# Side Chains at the MmcQ Interface

A phenylalanine sits in a loop near the start of our target, the MmcQ protein from Oscillospiraceae, offering its ring to a 93-residue minibinder. Let's look at the surface around it through a series of binder variants. The structures and outcomes are all computed, so treat them as likely but unverified predictions.

Here is the target: MTVKEQLFAYAADTYGVEPDYPFSTAPTYAVLRHLSNRKWFALVMDVPRVRLGLDGDSRVDILNIKCDPILSGSLRMEKGYFPAYHMNHEGWLTILLDGTVPVEDIIPLLDMSYELTLKMPKKRRKPKEDSGV

And here is our starting binder: SRRKRRRIRKIRIYTLHRLRRTLRSGVSGAEALAAIRYYGLLFYNLAAAQLAEPDDEDEDEDEEEFGPYYDKNGKYRSIPLSDEEKINAALAQ

Here is the predicted structure of the unmutated complex.
């Protein structure tokens, strides 16, 4: 199984979440989102290596997750971690899924992103249909 | 805040686990000292962040969810957008 496939299996088993593919112009881009609040906690993309400053023109799978800025600032100094691709650099981190980062190191980061994005639903003022009584 | 204390604790455990694995991998004395210095700085920054924060729960994380992105013109935006709108805007560039 690829790293991407292992992470999807983990998410299904642990969070009860399947990936969805909301981007018509990038149909391989997968989102893992909370069912309760619809927030993303992971985005998986395949991107050209050059977009990450890497040698070569082949495509590579990456994972974007929300990460505490102190931890992401440290991790970005290591192989396989990058400033967030297409997302807020202070709140998100990009991880190579080509085997450079062991899956055992990725899973806790995925768990942390899941918890960071899991919030109690805010109370919302909903329109009420009073005529239905 | 209890939520921030729990988050920082998880980061410390994660970092300690990685440090232990590095030291068990048979690194040289110089590599071991570099790893201790590297992870030691992270432990220090986590401790400083924990001490610097007020003991309350007013940290607003929602702004990061709806916050800045680069639009199709390359401008940094801070208007709340749905996750789909954020990526679609980036893909249109």
């Amino acid at each position: 199984m690829t790293v991407k496939e292992q992470l999807f299996a983990y998410a299904a088993d642990t969070y009860g979440v399947e990936p969805d593919y909301p981007f018509s112009t990038a149909p391989t881009y997968a989102v893992l989102r909370h069912l309760s609040n619809r927030k993303w906690f992971a985005l998986v993309m395949d991107v050209p290596r050059v977009r990450l400053g890497l040698d070569g023109d082949s495509r590579v799978d990456i994972l974007n997750i929300k990460c505490d800025p102190i931890l992401s600032g440290s991790l970005r100094m290591e192989k396989g971690y990058f400033p967030a691709y297409h997302m807020n650099h202070e709140g998100w981190l990009t991880i190579l899924l080509d085997g450079t980062v062991p899956v055992e190191d990725i899973i806790p980061l995925l768990d942390m992103s899941y918890e960071l994005t899991l919030k109690m639903p805010k109370k919302r003022r909903k329109p009420k249909e009073d005529s239905g009584v | 805040s209890r939520r921030k204390r729990r988050r920082i604790r998880k980061i410390r455990i994660y970092t300690l686990h990685r440090l232990r694995r590095t030291l068990r991998s048979g690194v040289s004395g110089a590599e071991a000292l570099a790893a201790i210095r590297y992870y030691g700085l992270l432990f220090y920054n986590l401790a400083a962040a924990q001490l610097a924060e007020p003991d309350d729960e007013d940290e607003d994380e929602d702004e990061e969810e709806f916050g800045p992105y680069y639009d199709k013109n390359g401008k940094y935006r801070s208007i709340p957008l749905s996750d789909e709108e954020k990526i679609n805007a980036a893909l249109a560039q």

That target residue is Phe23, and it meets the binder's third helix. The binder's first two helices lie against helices of the target, while an acidic binder loop reaches toward target lysines. Each variant is built on, and compared with, the best design so far.

## The first helix and the acidic loop

We begin with Tyr14→Phe and Glu61→Asp, and the predicted grip on the target is looser than before. In the first helix, Tyr14 rests against the target's Leu71, Pro108, Leu109 and Met112 and hydrogen-bonds to its Asp105 backbone. Loop residue Glu61 only grazes target Lys119. Losing the tyrosine hydroxyl may be the cost, but the variant has no reliable pose to inspect.

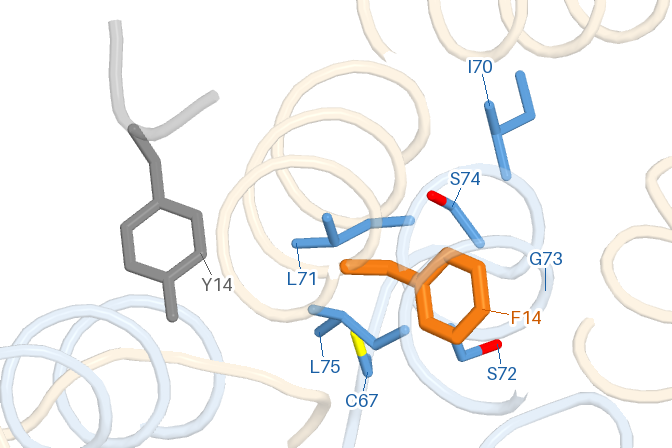
Tyr14→Phe laid onto the earlier pose near target Ile70, Leu71 and Leu75, with the old side chain gray, the new one orange and target residues blue. Here and below, any dashes link polar atoms that lie close in one sampled model; the description keeps to bonds found in a majority of the models.

Next, Arg7→Ala with Asp62→Phe is classed as reducing predicted affinity. Both swaps remove a salt bridge partner: Arg7 pairs with target Asp68, and Asp62 with target Lys39. Either loss could matter, and again the variant cannot be placed with confidence.

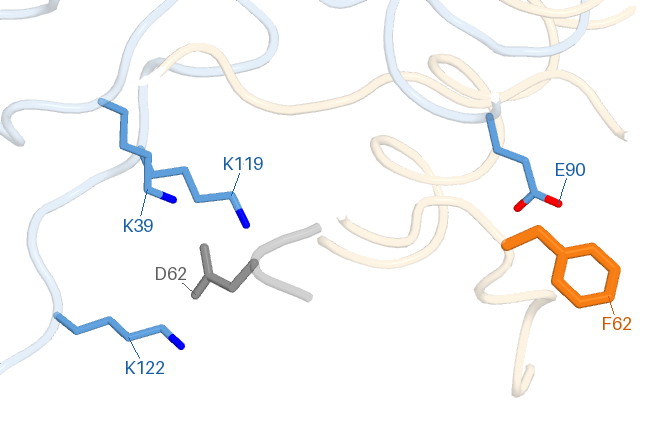
Asp62→Phe laid onto the earlier pose, near target Lys39, Lys119 and Lys122.

Introducing Glu64→Leu and Pro68→His leaves predicted affinity about unchanged. The binder's loop gives up a salt bridge to target Lys66, apparently a dispensable one here. Position 68, in the binder's first strand, makes no lasting contact with either side chain. We stay with the starting design.

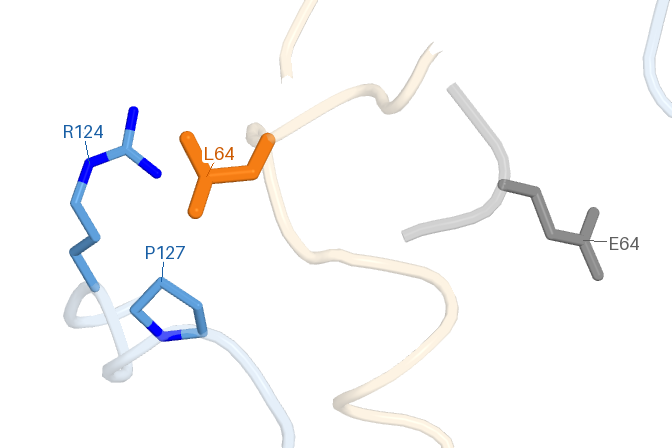
Glu64→Leu near target Arg124 and Pro127, with the old binder laid onto the new pose.

## Around the target's Met112 and Leu71

With Lys10→Phe and Tyr39→Trp, the modelled grip is tighter. Position 10, in the first helix, trades a salt bridge with target Glu115 for packing against that residue, Met112 and Leu116. Position 39, in the second helix, merely brushes target Glu78 before and after. Covering the nonpolar patch is a plausible explanation, though the pose also shifts. We carry both swaps forward.

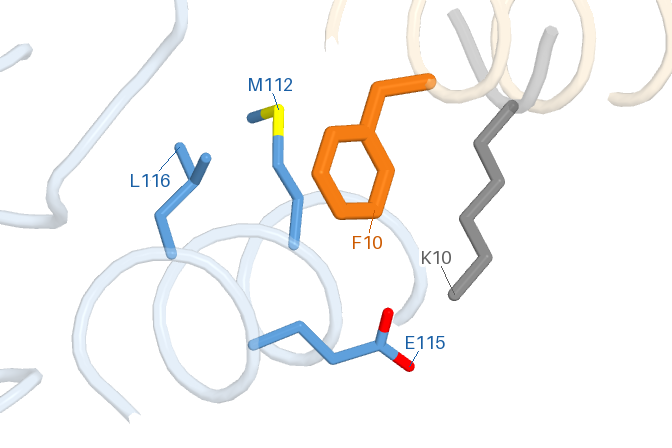
Lys10→Phe beside target Met112, Glu115 and Leu116.

Tyr14→Ile with Phe66→Trp falls in the class predicted to reduce affinity sharply. Tyr14 now nestles among the target's Leu71, Leu75 and Leu109 and hydrogen-bonds to its Tyr81, while Phe66, in the first strand, leans on target Lys119 and Lys122. No dependable pose emerges. Isoleucine lacks tyrosine's reach and hydroxyl, but the bulky tryptophan may contribute too.

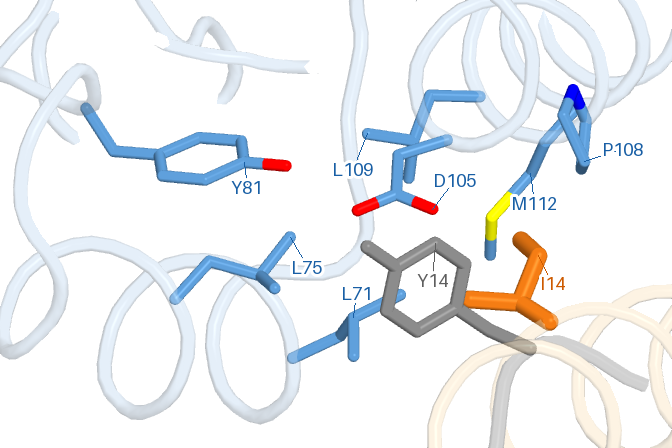
Tyr14→Ile among target Leu71, Leu75, Tyr81 and Leu109.

Introducing Phe10→Leu and Phe66→His increases predicted affinity. Leucine sits against the target's Asp111, Met112 and Glu115, and position 66 moves from target Lys119 and Lys122 to Lys39. As the pose shifts, binder Arg6 gains a salt bridge and binder Arg7 loses one, so the contacts offer no single cause. Both swaps stay.

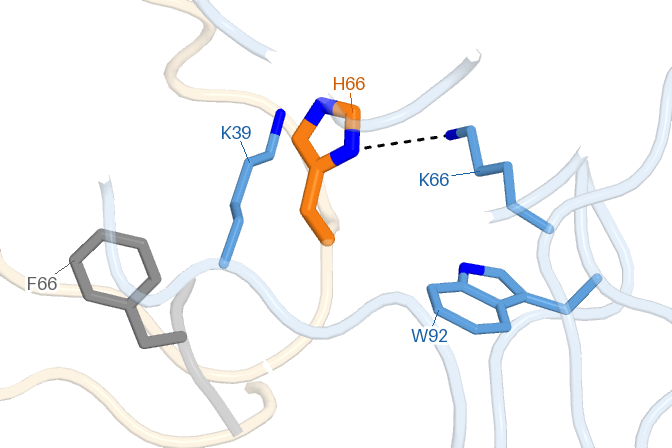
Phe66→His near target Lys39, Lys66 and Trp92, with the old binder laid onto the new pose.

Now take Leu10→Phe with Gln50→Val: the computed grip tightens. The restored ring covers target Met112 and Leu116. In the second helix, Gln50 hardly reaches target Asp68, whereas valine settles against target Ile70. That hydrophobic pairing may supply the gain, although the swaps are not separated. This becomes the best design so far.

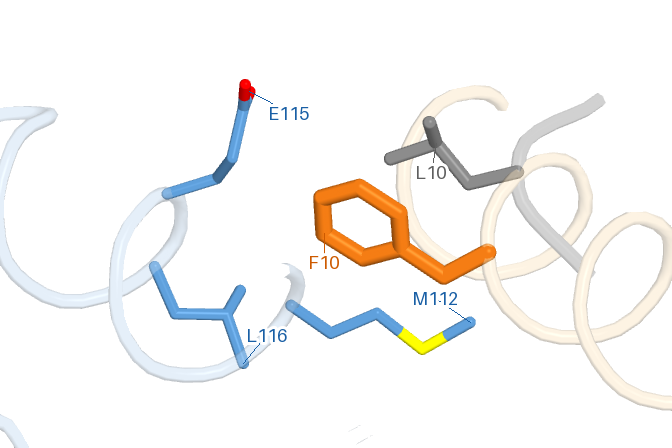
Leu10→Phe beside target Met112, Glu115 and Leu116, with the old binder laid onto the new pose.

## The first and third helices

Phe10→Leu with Ile87→Ala is classed as neutral for predicted affinity. Leucine covers much the same patch as the ring. In the third helix, alanine keeps isoleucine's contact with target Phe23 but loses those with His86 and Met87. A new salt bridge from binder Arg9 to target Glu115 may compensate. Neither swap is kept.

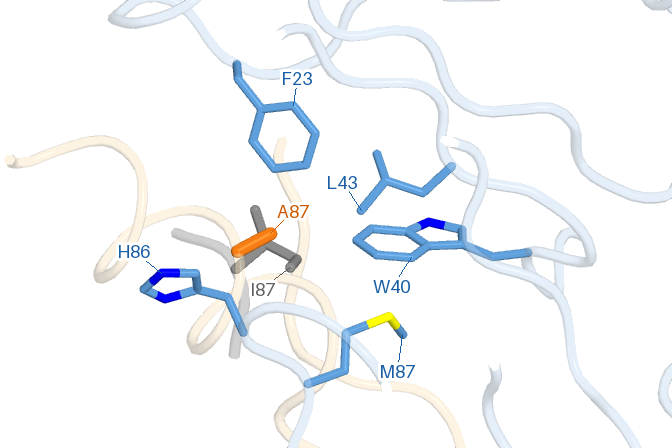
Ile87→Ala near target Phe23, His86 and Met87.

Introducing Phe10→Met and Asn88→Gly leaves expected affinity about where it is, so we keep neither. Methionine also lies on target Met112 and Leu116, suggesting that several sizeable nonpolar side chains suit this patch. Glycine surrenders most of asparagine's contact with target Phe23, at no evident net cost.

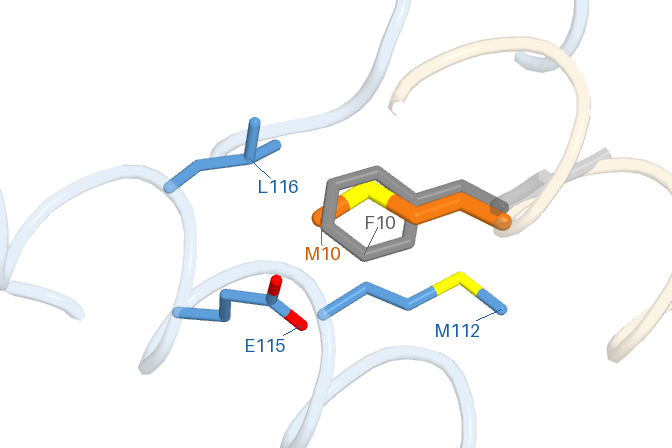
Phe10→Met beside target Met112, Glu115 and Leu116.

With Arg6→Met and Lys86→Thr, the predicted grip is no tighter or looser. Methionine removes a positive charge near target Lys119 but only skims target Leu116. Threonine just reaches target His86, where lysine has no stable contact. Both positions look peripheral, and the best design so far stands.

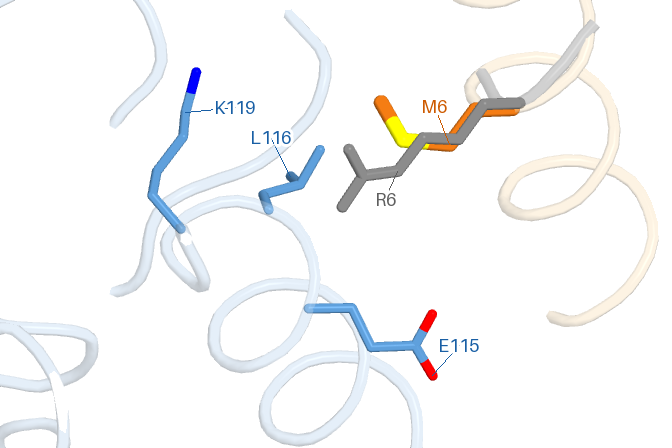
Arg6→Met near target Glu115, Leu116 and Lys119.

Arg7→Ala with Glu84→Tyr is predicted to be affinity-neutral and is not carried forward. Alanine still touches target Asp68, without the salt bridge, and position 84 moves from target Trp40 to Phe23. This hints that Asp62→Phe is the costly partner in the earlier Arg7→Ala variant, though the surrounding design differs.

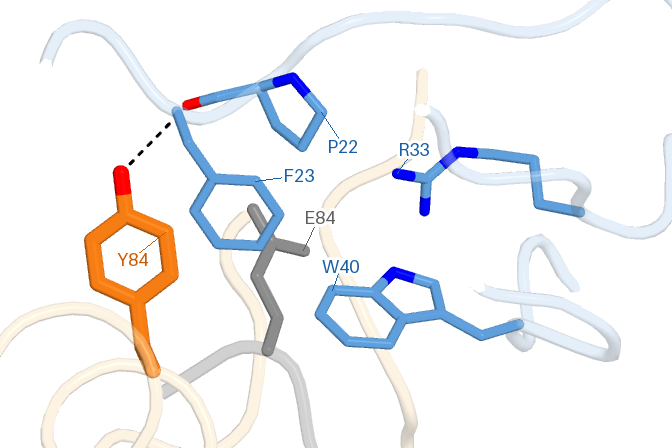
Glu84→Tyr among target Pro22, Phe23, Arg33 and Trp40.

## The target's acidic pair and Ile70

Introducing Arg21→Pro and Asp56→Thr decreases predicted affinity. Arg21, in the first helix, forms salt bridges with the target's Glu104 and Asp105. Proline loses both and, lacking a backbone amide hydrogen, may also disturb the helix. Loop position 56 has no regular partner before or after, so proline is the likelier cause.

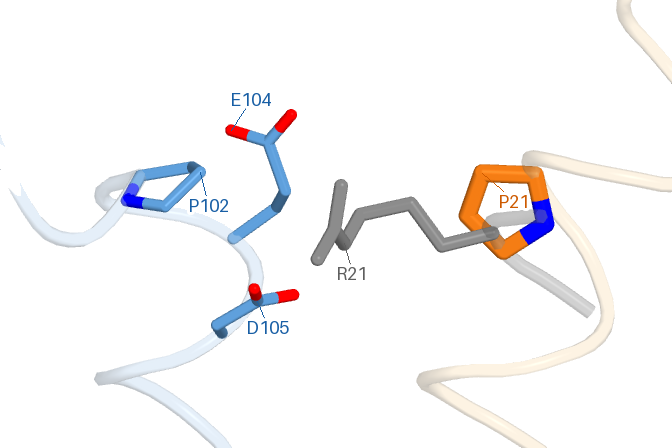
Arg21→Pro near target Pro102, Glu104 and Asp105.

With Leu46→Gln and Val50→Asn, the modelled grip is far looser. Both original residues press on target Ile70 from the second helix. Glutamine keeps that contact and even hydrogen-bonds to the target's Ile70 backbone and Ser74, while asparagine scarcely engages. Binder Ala49 also leaves the patch. Probably the new bonds cannot repay the lost hydrophobic packing and the cost of taking amides out of water.

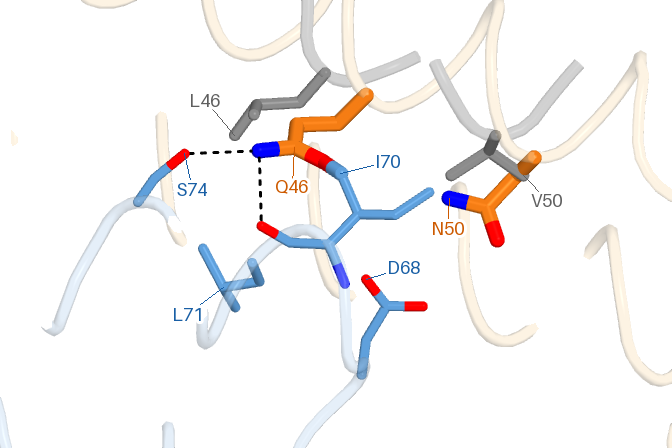
Leu46→Gln and Val50→Asn around target Asp68, Ile70, Leu71 and Ser74.

## The first strand and the loop before it

Gly67→Trp with Pro68→Tyr is classed as enhancing predicted affinity. Neither original residue holds a contact. Tryptophan now lies against the target's Leu43, Met45 and His86. Tyrosine lies along target His86, Met87 and Asn88, with a backbone-to-backbone hydrogen bond to that histidine.

Replacing proline frees a backbone amide, but so does the earlier Pro68→His, in a variant with no gain. The added aromatic surface therefore seems important, though we cannot credit either ring alone. We keep both.

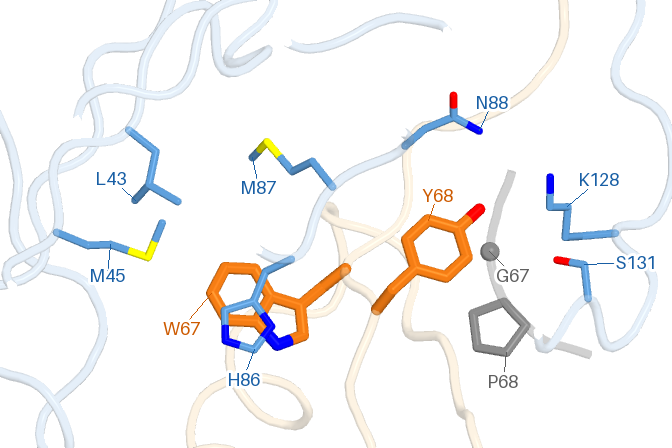
Gly67→Trp and Pro68→Tyr near target Leu43, Met45, His86, Met87 and Asn88, with the old binder laid onto the new pose.

Introducing Glu59→Gly and Glu61→Arg leaves computed affinity essentially unchanged. These loop glutamates only graze target Arg124 and Lys119, respectively, and their replacements find no lasting partner. Such glancing contacts apparently contribute little, even between opposite charges. The glutamates stay.

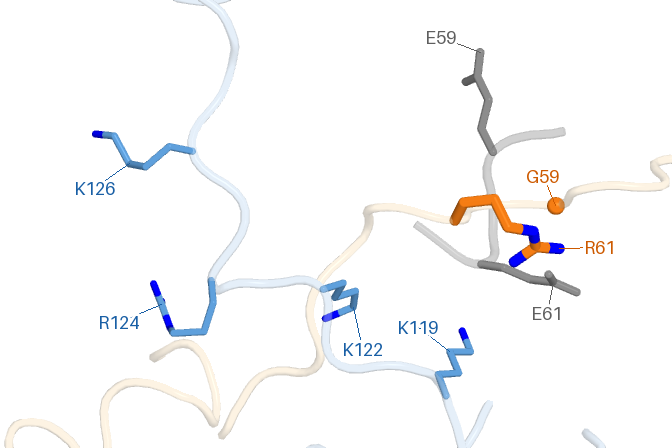
Glu59→Gly and Glu61→Arg near target Lys119, Lys122, Arg124 and Lys126.

With Ile13→Leu and Glu61→Asp, the predicted grip is about the same, and neither swap is kept. Position 13, in the first helix, stays unengaged, and aspartate brushes target Lys119 as glutamate does. This tolerance points to Tyr14→Phe as the likely cost in our first variant.

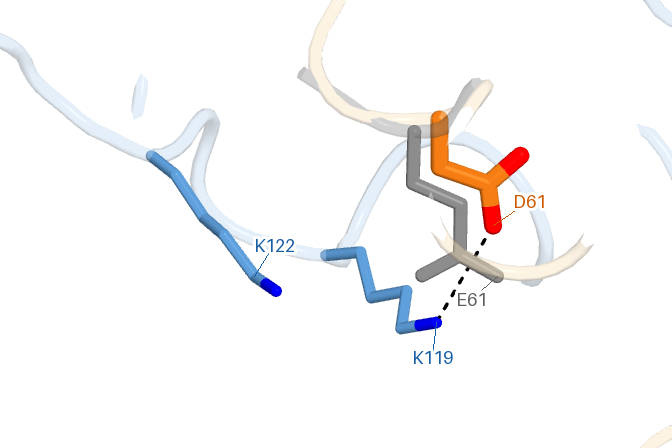
Glu61→Asp near target Lys119 and Lys122.

## The whole interface

The best design overall is the Gly67→Trp, Pro68→Tyr variant, which also carries Phe10, Trp39, Val50 and His66. Its interface is confidently modelled, and its predicted binding is far better than the starting design's.

Here is its sequence: SRRKRRRIRFIRIYTLHRLRRTLRSGVSGAEALAAIRYWGLLFYNLAAAVLAEPDDEDEDEDEEEHWYYYDKNGKYRSIPLSDEEKINAALAQ

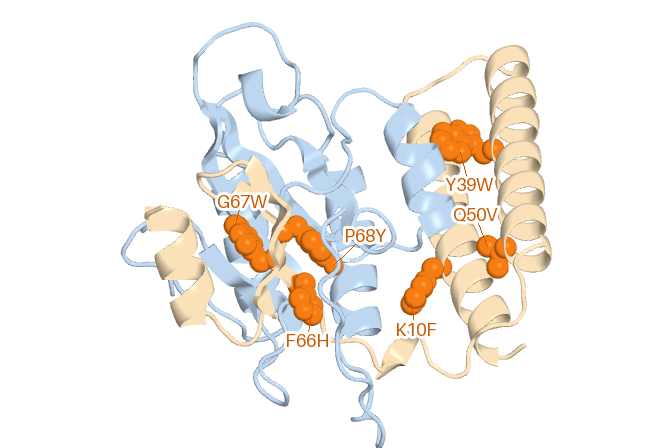
The final complex, with the target pale blue, the binder pale orange and side chains that differ from the start as orange spheres.

So what does this target want? On the binder's first helix, the predictions favor a sizeable nonpolar residue at 10 over target Met112 and Leu116, tyrosine at 14 among the target's leucines and Tyr81, and arginine at 21 facing target Glu104 and Asp105. On the second helix, they favor aliphatic residues at 46 and 50 around target Ile70. On the first strand, they favor aromatics at 67 and 68 around target His86. The third helix covers target Phe23 but tolerates several changes, as does the acidic loop, where Asp62 may be worth preserving.

The predictions argue against replacing the binder's Tyr14, putting proline at 21, or making 46 and 50 polar together, even when that adds hydrogen bonds.